# Side-chain changes in a nanobody directed at an anti-sigma factor antagonist

The target is the anti-sigma factor antagonist of a Gammaproteobacteria bacterium.

Target sequence: MTVWRTRNEPDRHRARRSNARHATPAVLGLTCRQEAPMEIATERDGGTLLLTVSGRIDGLNAHEFQDSATGAIEDADGHVILDFENVSYISSAGLRAVLLIAKTVRERHAQFAVCSLTKLVDEVFRISGFDNIVPIHETRAAAVAAAQR

Starting nanobody, numbered sequentially along the chain: DVQLVESGGGLVQPGGSLRLSCAASGRTISDRTMGWFRQAPGKAREFVVAINLLDNTYDAVSLEGRFTISRDNAKNTVYLQINSLRPEDTAVYYCASSDPTKFFAFPQGEGIDYWGQGTLVTVSS

Predicted structure:
């Protein structure tokens, strides 16, 4: 039996219990539809870069996701936040991309966080243990507030 | 295609220190989970320490902090520093590598893609 502990790992943010009836309007999936393209929108306020990601992140686009996110980072960015509110799905390749983005942010001596995980994506992060590796906030507002400290 | 080659093992005195190296070829290790395991004669292989792509480290609590991992990405090499050596540290030490997403499975020996051949450390009594 092996017992271990982490070293130099950032403090883990507790997941908040949310109301189960708090849902976005349902999108009917009665027909097979082409999935929306993955998109990244950038916003910047002072030293904080906010990347709002939309769509699905899978093995077909994870490299593009990583390249786009890292390419958006500028020298003045002290904090980089990925807002996943509009991310409906993430594969293991997408999770790898998130880790590689976090590594790039750290190499630039900046802080990294993710926010606004949907219920399904949050479960994927928790099962994979990512909440112990990267800071995760319930909301964009919480992530931005943490970046201002 | 990926090879992990351990070195630095040998015969050492109790109370001494030893640094093992794990040189990787065929793949860059900067984006991987890397770690060390050991197997004493007649015993199960056990987890020693790991480092992730963000340089967070995990170690086995039973080893009392005597084992420290570090990584030099420019040399594609991982190190194990062993301090305050004891006869019970006698074992074959293995370097291991996994996908970065398997970090929490690593201490259980799960999800490991590549193993080194091992280097023997013998602590005289």
């Amino acid at each position: 039996m092996t017992v271990w502990r982490t070293r130099n790992e950032p403090d883990r943010h507790r997941a908040r219990r949310s109301n189960a009836r708090h849902a976005t309007p349902a999108v009917l999936g009665l027909t097979c539809r082409q999935e929306a393209p993955m998109e990244i929108a950038t916003e910047r306020d002072g030293g904080t870069l906010l990347l709002t990601v939309s769509g699905r992140i899978d093995g077909l686009n994870a490299h593009e996701f990583q390249d786009s996110a890292t390419g958006a980072i500028e020298d003045a960015d002290g904090h980089v936040i990925l807002d996943f509110e509009n991310v409906s799905y993430i594969s293991s390749a997408g999770l790898r991309a998130v880790l590689l983005i976090a590594k790039t942010v750290r190499e630039r001596h900046a802080q990294f966080a993710v926010c606004s995980l949907t219920k399904l994506v949050d479960e994927v992060f928790r099962i994979s243990g990512f909440d112990n590796i990267v800071p995760i906030h319930e909301t964009r507002a919480a992530a931005v507030a943490a970046a201002q400290r | 295609d990926v090879q992990l080659v351990e070195s630095g093992g040998g015969l050492v005195q109790p109370g001494g220190s030893l640094r093992l190296s794990c040189a990787a070829s065929g793949r860059t290790i900067s984006d991987r989970t890397m770690g060390w395991f050991r197997q004493a004669p007649g015993k199960a292989r056990e987890f020693v320490v790991a480092i992730n792509l963000l340089d967070n480290t995990y170690d086995a609590v039973s080893l009392e902090g005597r084992f420290t991992i570090s990584r030099d990405n420019a040399k594609n090499t991982v190190y194990l520093q062993i301090n305050s050596l004891r006869p019970e540290d006698t074992a074959v030490y293995y370097c291991a590598s996994s996908d970065p997403t398997k970090f929490f499975a690593f201490p259980q020996g799960e999800g490991i893609d590549y193993w080194g051949q091992g280097t023997l450390v013998t602590v005289s009594s």

Every structure and every effect on binding described here is a computed estimate rather than a measurement.

## 1. Binder positions 53 and 58

With L to E at position 53 and Y to R at position 58, predicted engagement of the target wanes sharply. In the parent, here the starting nanobody, both lie in CDR2: L53 rests against the target's helical L99, L100 and K103, and Y58 against its strand residues W4, R5 and T6. The variant has no reliable placement, perhaps because charged groups suit these partly nonpolar surfaces poorly. The parent is retained.

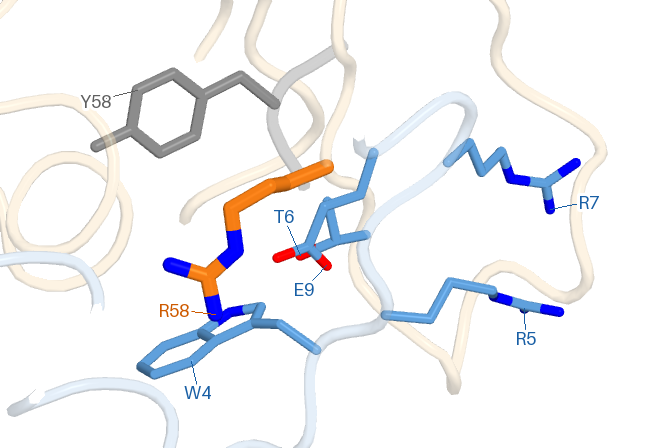
Y to R at position 58, with the old side chain in gray, the new in orange, and target W4, R5, T6 and R7 in blue. Only one of the repeated predictions is pictured each time, with dashes for its possible hydrogen bonds; the discussion ignores those that don't recur across predictions.

## 2. Binder positions 31, 54 and 58

After D to G at position 31, L to Y at position 54 and Y to W at position 58, modelled binding is greatly reduced. The parent's D31, in CDR1, touches target L100 and forms a salt bridge with target K103, while its L54, in CDR2, lies against target A102 and K103. Larger rings at 54 and 58 may crowd the interface, but the new complex is too uncertain to show this. The mutations are dropped.

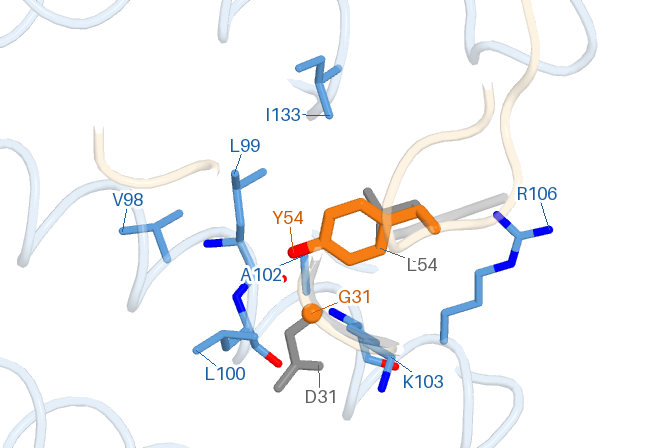
L to Y at position 54 and D to G at position 31, overlaid on the parent's pose beside target L100, A102, K103 and R106.

## 3. Binder positions 54, 58 and 101

With L to D at position 54, Y to A at position 58 and T to E at position 101 installed, the nanobody is expected to be a far inferior binder. The parent's T101, in CDR3, meets target L95 and R96. No dependable pose emerges, and the parent stays. Although the new acids could complement target K103 and R96, removing both a leucine and an aromatic ring plausibly costs more than charge pairing returns.

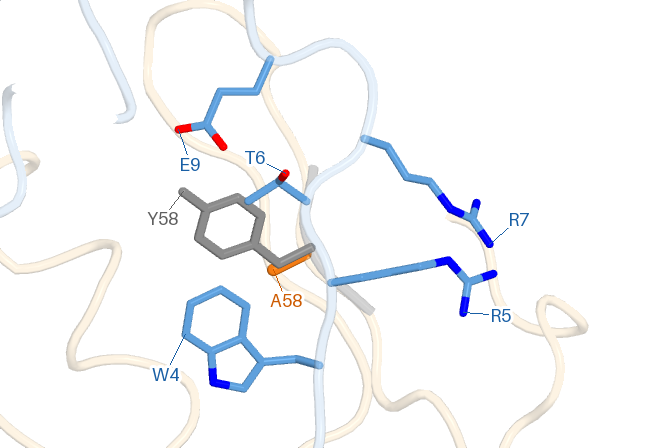
Y to A at position 58, superposed on the parent's pose near target W4, R5 and T6.

## 4. Binder positions 56 and 57

The predicted effect of N to L at position 56 and T to Y at position 57 is essentially null. In CDR2, the leucine keeps the asparagine's contact with target N8 and also reaches target T6 and I133. The tyrosine adds contact with target N8 and preserves the main-chain hydrogen bond to target R7. However, binder D59 loses its main-chain bond to target R5, which may offset the extra packing. Neither mutation is kept.

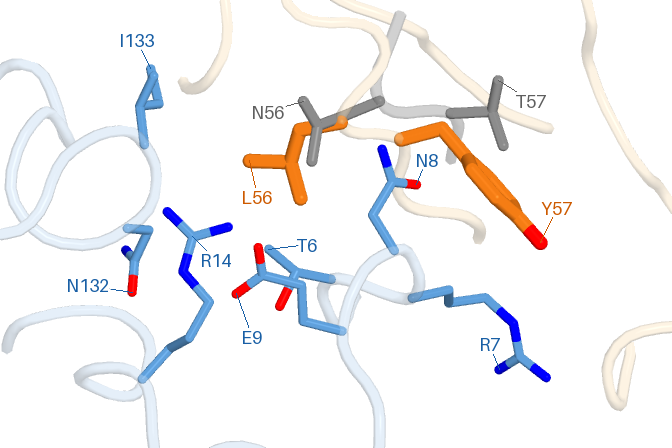
N to L at position 56 and T to Y at position 57, with target T6, R7, N8 and I133.

## 5. Binder positions 100 and 107

Given P to R at position 100 and P to Y at position 107, the design is predicted to bind much more loosely. The parent's CDR3 prolines touch target R96 and W4, respectively. Arginine could repel target R96, and tyrosine may be too bulky beside target W4, though without a trustworthy pose both ideas remain inferences. The parent stands.

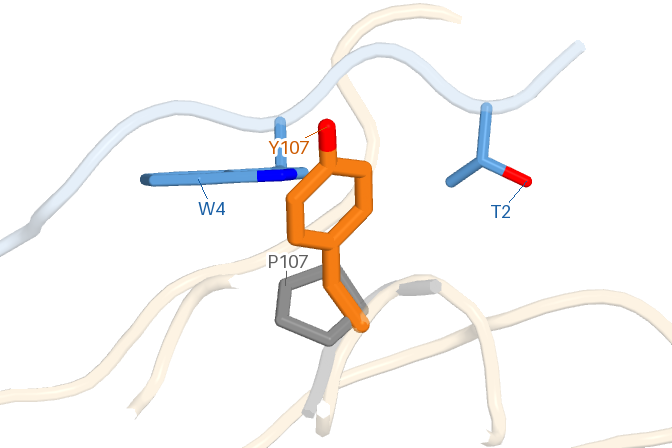
P to Y at position 107, laid onto the parent's pose beside target T2 and W4.

## 6. Binder positions 30, 54 and 99

Combining S to Y at position 30, L to Q at position 54 and D to Y at position 99 greatly weakens predicted binding. The parent's S30 only grazes target K103, whereas its D99, in CDR3, forms a salt bridge with target R96. The variant's contacts are unresolved, but losing that charge pair and making position 54 polar are both plausible costs. The design is set aside.

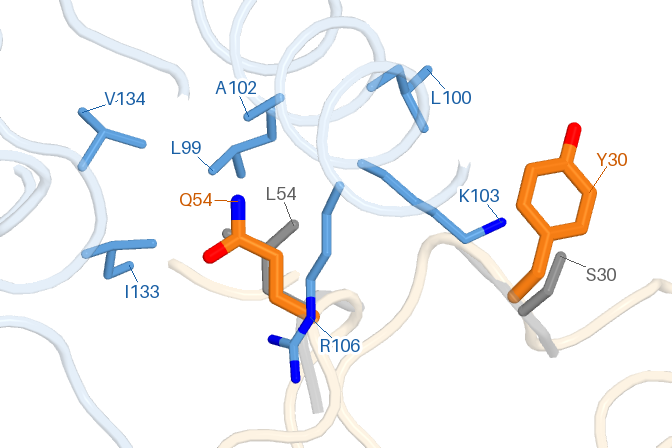
L to Q at position 54 and S to Y at position 30, overlaid on the parent's pose near target A102, K103 and R106.

## 7. Binder positions 31 and 54

With D to Y at position 31 and L to I at position 54, computed engagement falls steeply. Both parent residues contact target K103, and the variant finds no convincing position. Isoleucine remains hydrophobic but branches nearer the backbone, so it may fit the target helix differently; the bulky tyrosine could equally be responsible. The parent is unchanged.

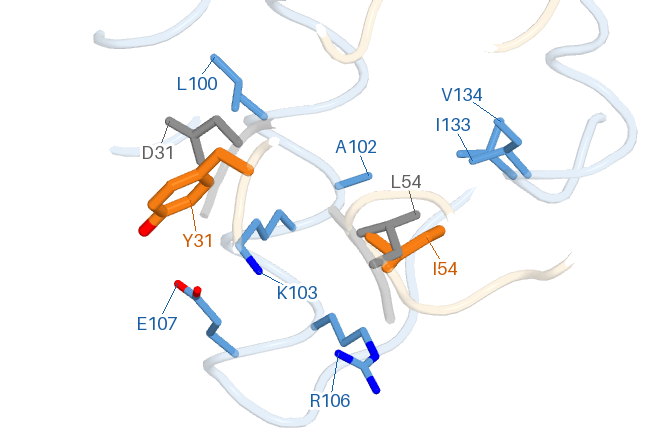
L to I at position 54 and D to Y at position 31, with target L100, A102, K103 and R106.

## 8. Binder positions 31, 99 and 104

After D to N at position 31, D to G at position 99 and F to H at position 104, predicted binding is much reduced. The mutations remove the acidic partners of target K103 and R96, and put a more polar ring where the parent's F104 meets target G129 and N132. With no reliable complex, the loss cannot be divided among them, and none is carried forward.

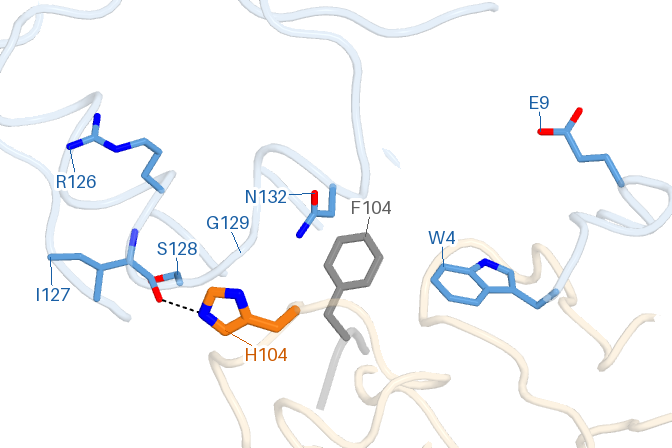
F to H at position 104, near target S128, G129 and N132.

## 9. Binder positions 54, 59 and 99

Carrying L to W at position 54, D to L at position 59 and D to Y at position 99, the design is expected to prove a far poorer binder. The parent's D59 pairs its backbone with that of target R5 and its charge with target R7. The variant's placement is uncertain, but neither new residue at 59 or 99 can form a salt bridge, and tryptophan may overfill the space at 54. The parent remains.

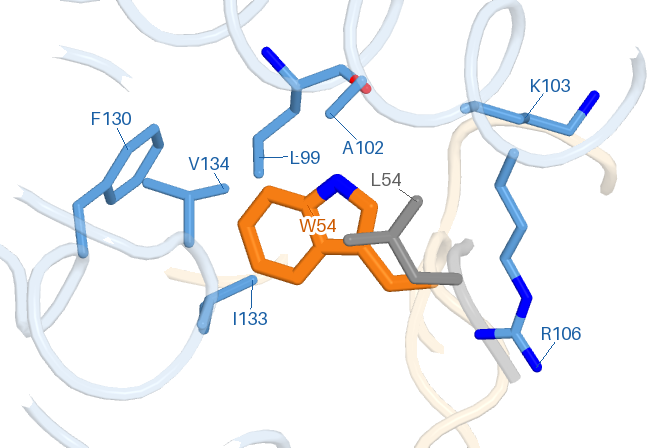
L to W at position 54, superposed on the parent's pose among target A102, K103, R106 and I133.

## 10. Binder positions 53 and 100

The computed effect of L to F at position 53 with P to A at position 100 is strongly unfavorable. Both parent residues lean on the target helix that includes R96, L99 and L100. Phenylalanine may be too large there, or alanine may loosen a CDR3 conformation that proline restrains. No credible pose distinguishes these possibilities, and both mutations are discarded.

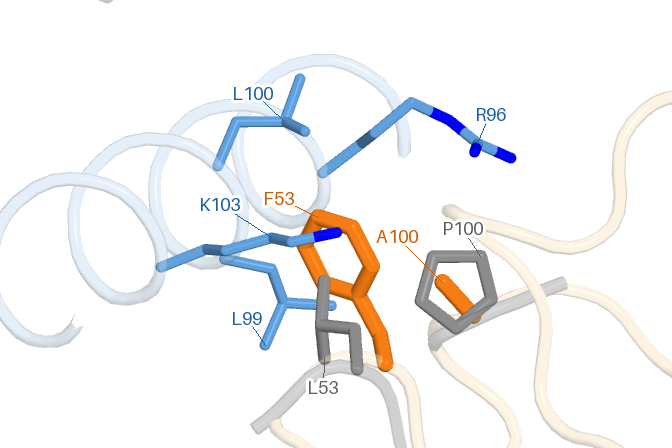
L to F at position 53 and P to A at position 100, with target R96, L99, L100 and K103.

## 11. Binder positions 53, 54 and 57

With L to W at position 53, L to I at position 54 and T to S at position 57, the nanobody is predicted to hold the target far more loosely. Its bound arrangement is unresolved. Serine could in principle keep the backbone bond to target R7, so reshaping the leucine pair against the target helix seems the likelier cause, although it is not isolated. The parent is kept.

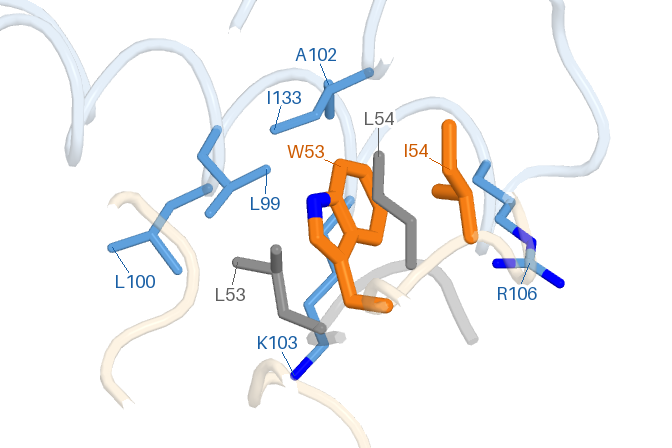
L to I at position 54 and L to W at position 53, beside target L99, L100, A102 and K103.

## 12. Binder positions 31 and 107

Together, D to N at position 31 and P to L at position 107 greatly improve predicted binding. Binder N31 still touches target L100 and replaces the salt bridge to target K103 with a hydrogen bond, so a charge here is dispensable in this setting. Binder L107 takes over the proline's contact with target W4. Elsewhere, binder N56 gains a hydrogen bond to target R106, while binder F47 and Y58 lose contact with target W4 and R5, respectively.

Leucine may adapt better to the tryptophan ring, but these modest contact changes do not readily explain so large a gain, and neither mutation can be credited alone. This design becomes the parent.

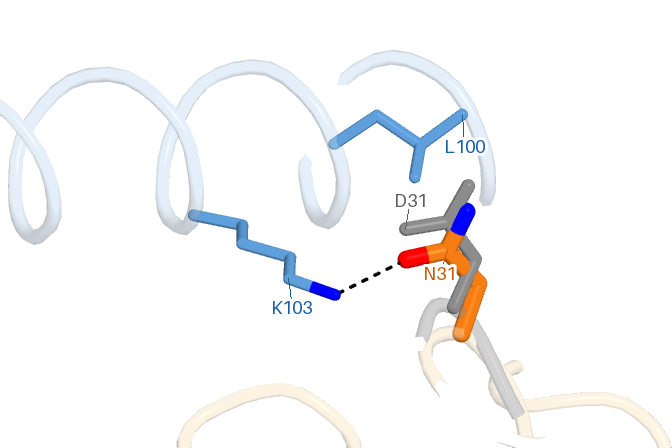
D to N at position 31, with target L100 and K103.

## 13. Binder positions 33, 101 and 104

With T to L at position 33, T to L at position 101 and F to L at position 104, predicted engagement intensifies greatly. Binder L101 retains the threonine's contacts with target L95, R96 and F130 and extends to target S92 and L99, suggesting that a longer nonpolar side chain fills this largely hydrophobic patch better. Binder L104 touches target S128 as well as G129. Position 33, in CDR1, makes no consistent target contact before or after.

Binder N56 also gains a hydrogen bond to the backbone of target I133, and binder F103 reaches target W4, while binder N31 leaves target L100. The gain belongs to the combination, and all three mutations join the parent.

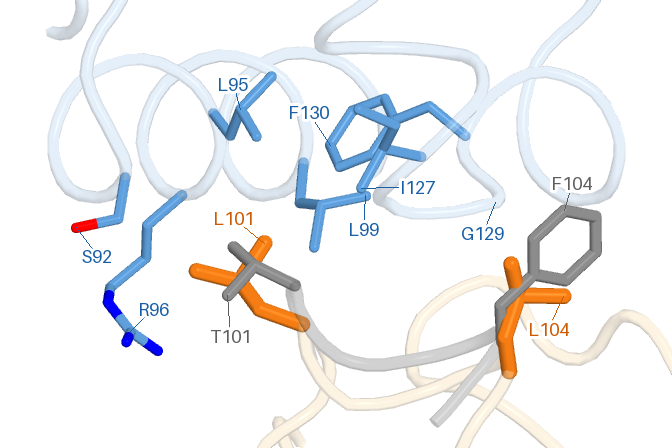
T to L at position 101 and F to L at position 104, with target S92, L95, R96, L99, G129 and F130.

## 14. Binder positions 99, 104 and 107

After D to V at position 99, L to I at position 104 and L to R at position 107, modelled binding drops severely. Valine cannot pair with target R96, isoleucine alters the shape presented to target S128 and G129, and arginine puts a charge where leucine met target W4. Any of these could contribute, as the variant cannot be placed with confidence. The parent is retained.

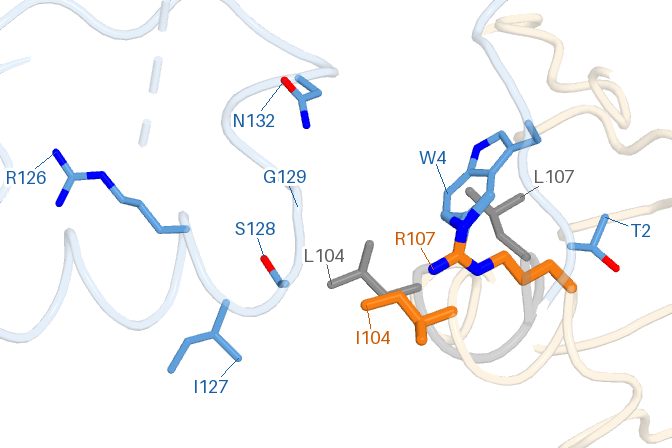
L to I at position 104 and L to R at position 107, near target T2, W4, S128 and G129.

## 15. Binder positions 55, 58 and 107

With D to Y at position 55, Y to L at position 58 and L to R at position 107 installed, the design is expected to be a much inferior binder. The nanobody shifts on the target. Position 55 exchanges a backbone hydrogen bond with target N8 for contact with target R106. The parent's Y58 touches target W4 and T6 and hydrogen-bonds to the backbone of target N132; leucine, lacking the hydroxyl, instead lies against target T2, V3 and W4. Binder R107 leaves target W4 and merely brushes target T2.

Binder L33, A50 and N56 now meet target W4, but binder T57 loses its backbone bonds to target R7 and N8, and binder F47 loses target T2. The new contacts apparently fail to compensate for disturbed strand pairing, and the parent stays.

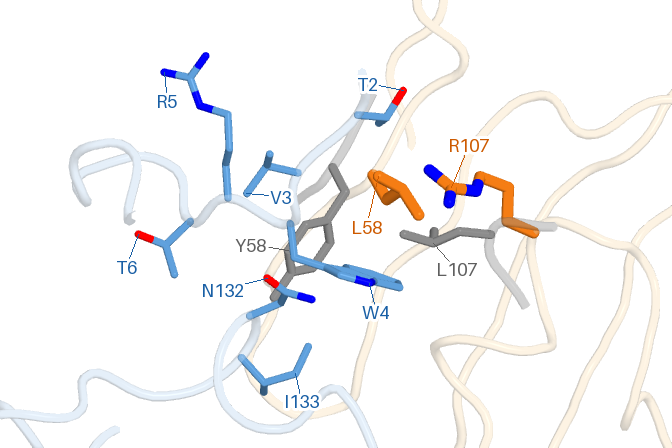
Y to L at position 58 and L to R at position 107, with target T2, V3, W4, T6 and N132.

## 16. Binder positions 30, 104 and 107

The predicted effect of S to A at position 30, L to V at position 104 and L to R at position 107 is strongly unfavorable. Binder A30 keeps the backbone hydrogen bond to target K103. The shorter V104 only skims target I127, S128 and G129, and binder R107 leaves target W4 without finding a lasting partner. Binder F47 loses target T2, while binder D55 and T57 lose backbone bonds to target N8 and R7, respectively. Poorer CDR3 packing may therefore unsettle CDR2 as well. The mutations are not kept.

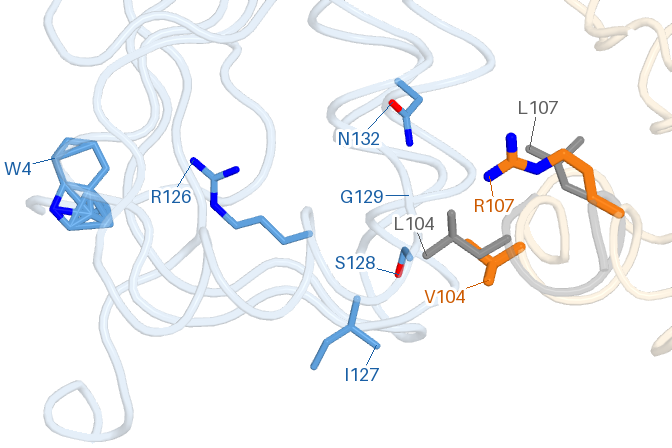
L to V at position 104 and L to R at position 107, with target W4, I127, S128 and G129.

## The resulting design and the target's preferences

Design 13 is the best overall, with a confidently modelled interface and far better predicted binding than the start. It carries D to N at position 31, T to L at positions 33 and 101, F to L at position 104 and P to L at position 107.

Final sequence: DVQLVESGGGLVQPGGSLRLSCAASGRTISNRLMGWFRQAPGKAREFVVAINLLDNTYDAVSLEGRFTISRDNAKNTVYLQINSLRPEDTAVYYCASSDPLKFLAFLQGEGIDYWGQGTLVTVSS

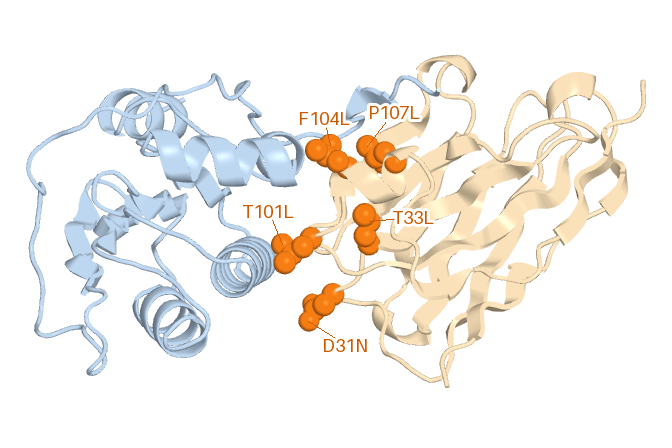
The final complex, with the target in pale blue, the binder in pale orange and the side chains that differ from the start as orange spheres.

Because every design combines mutations, preferences at single positions are inferences. Along the target's N-terminal segment, the predictions favor backbone pairing through binder T57, D59 and V61, an acid at 59 for target R5 and R7, and tyrosine at 58 for both packing and hydrogen bonding. Binder F103 and L107 supply nonpolar surfaces for target W4.

Against the target helix spanning S92 to R106, they favor leucines at binder positions 53, 54 and 101, proline at 100, and aspartate at 99 to pair with target R96. A neutral hydrogen-bonding side chain suffices at 31, and leucine at 104 suits target S128 and G129 apparently better than valine or isoleucine.

The predictions disfavor combinations that reshape or add polarity to the leucines at 53 and 54, replace binder Y58 or P100, remove the acid at 99, or put arginine at 107. They favor well-fitted aliphatic side chains in CDR3, with the strand pairing and the salt bridges to target arginines left intact.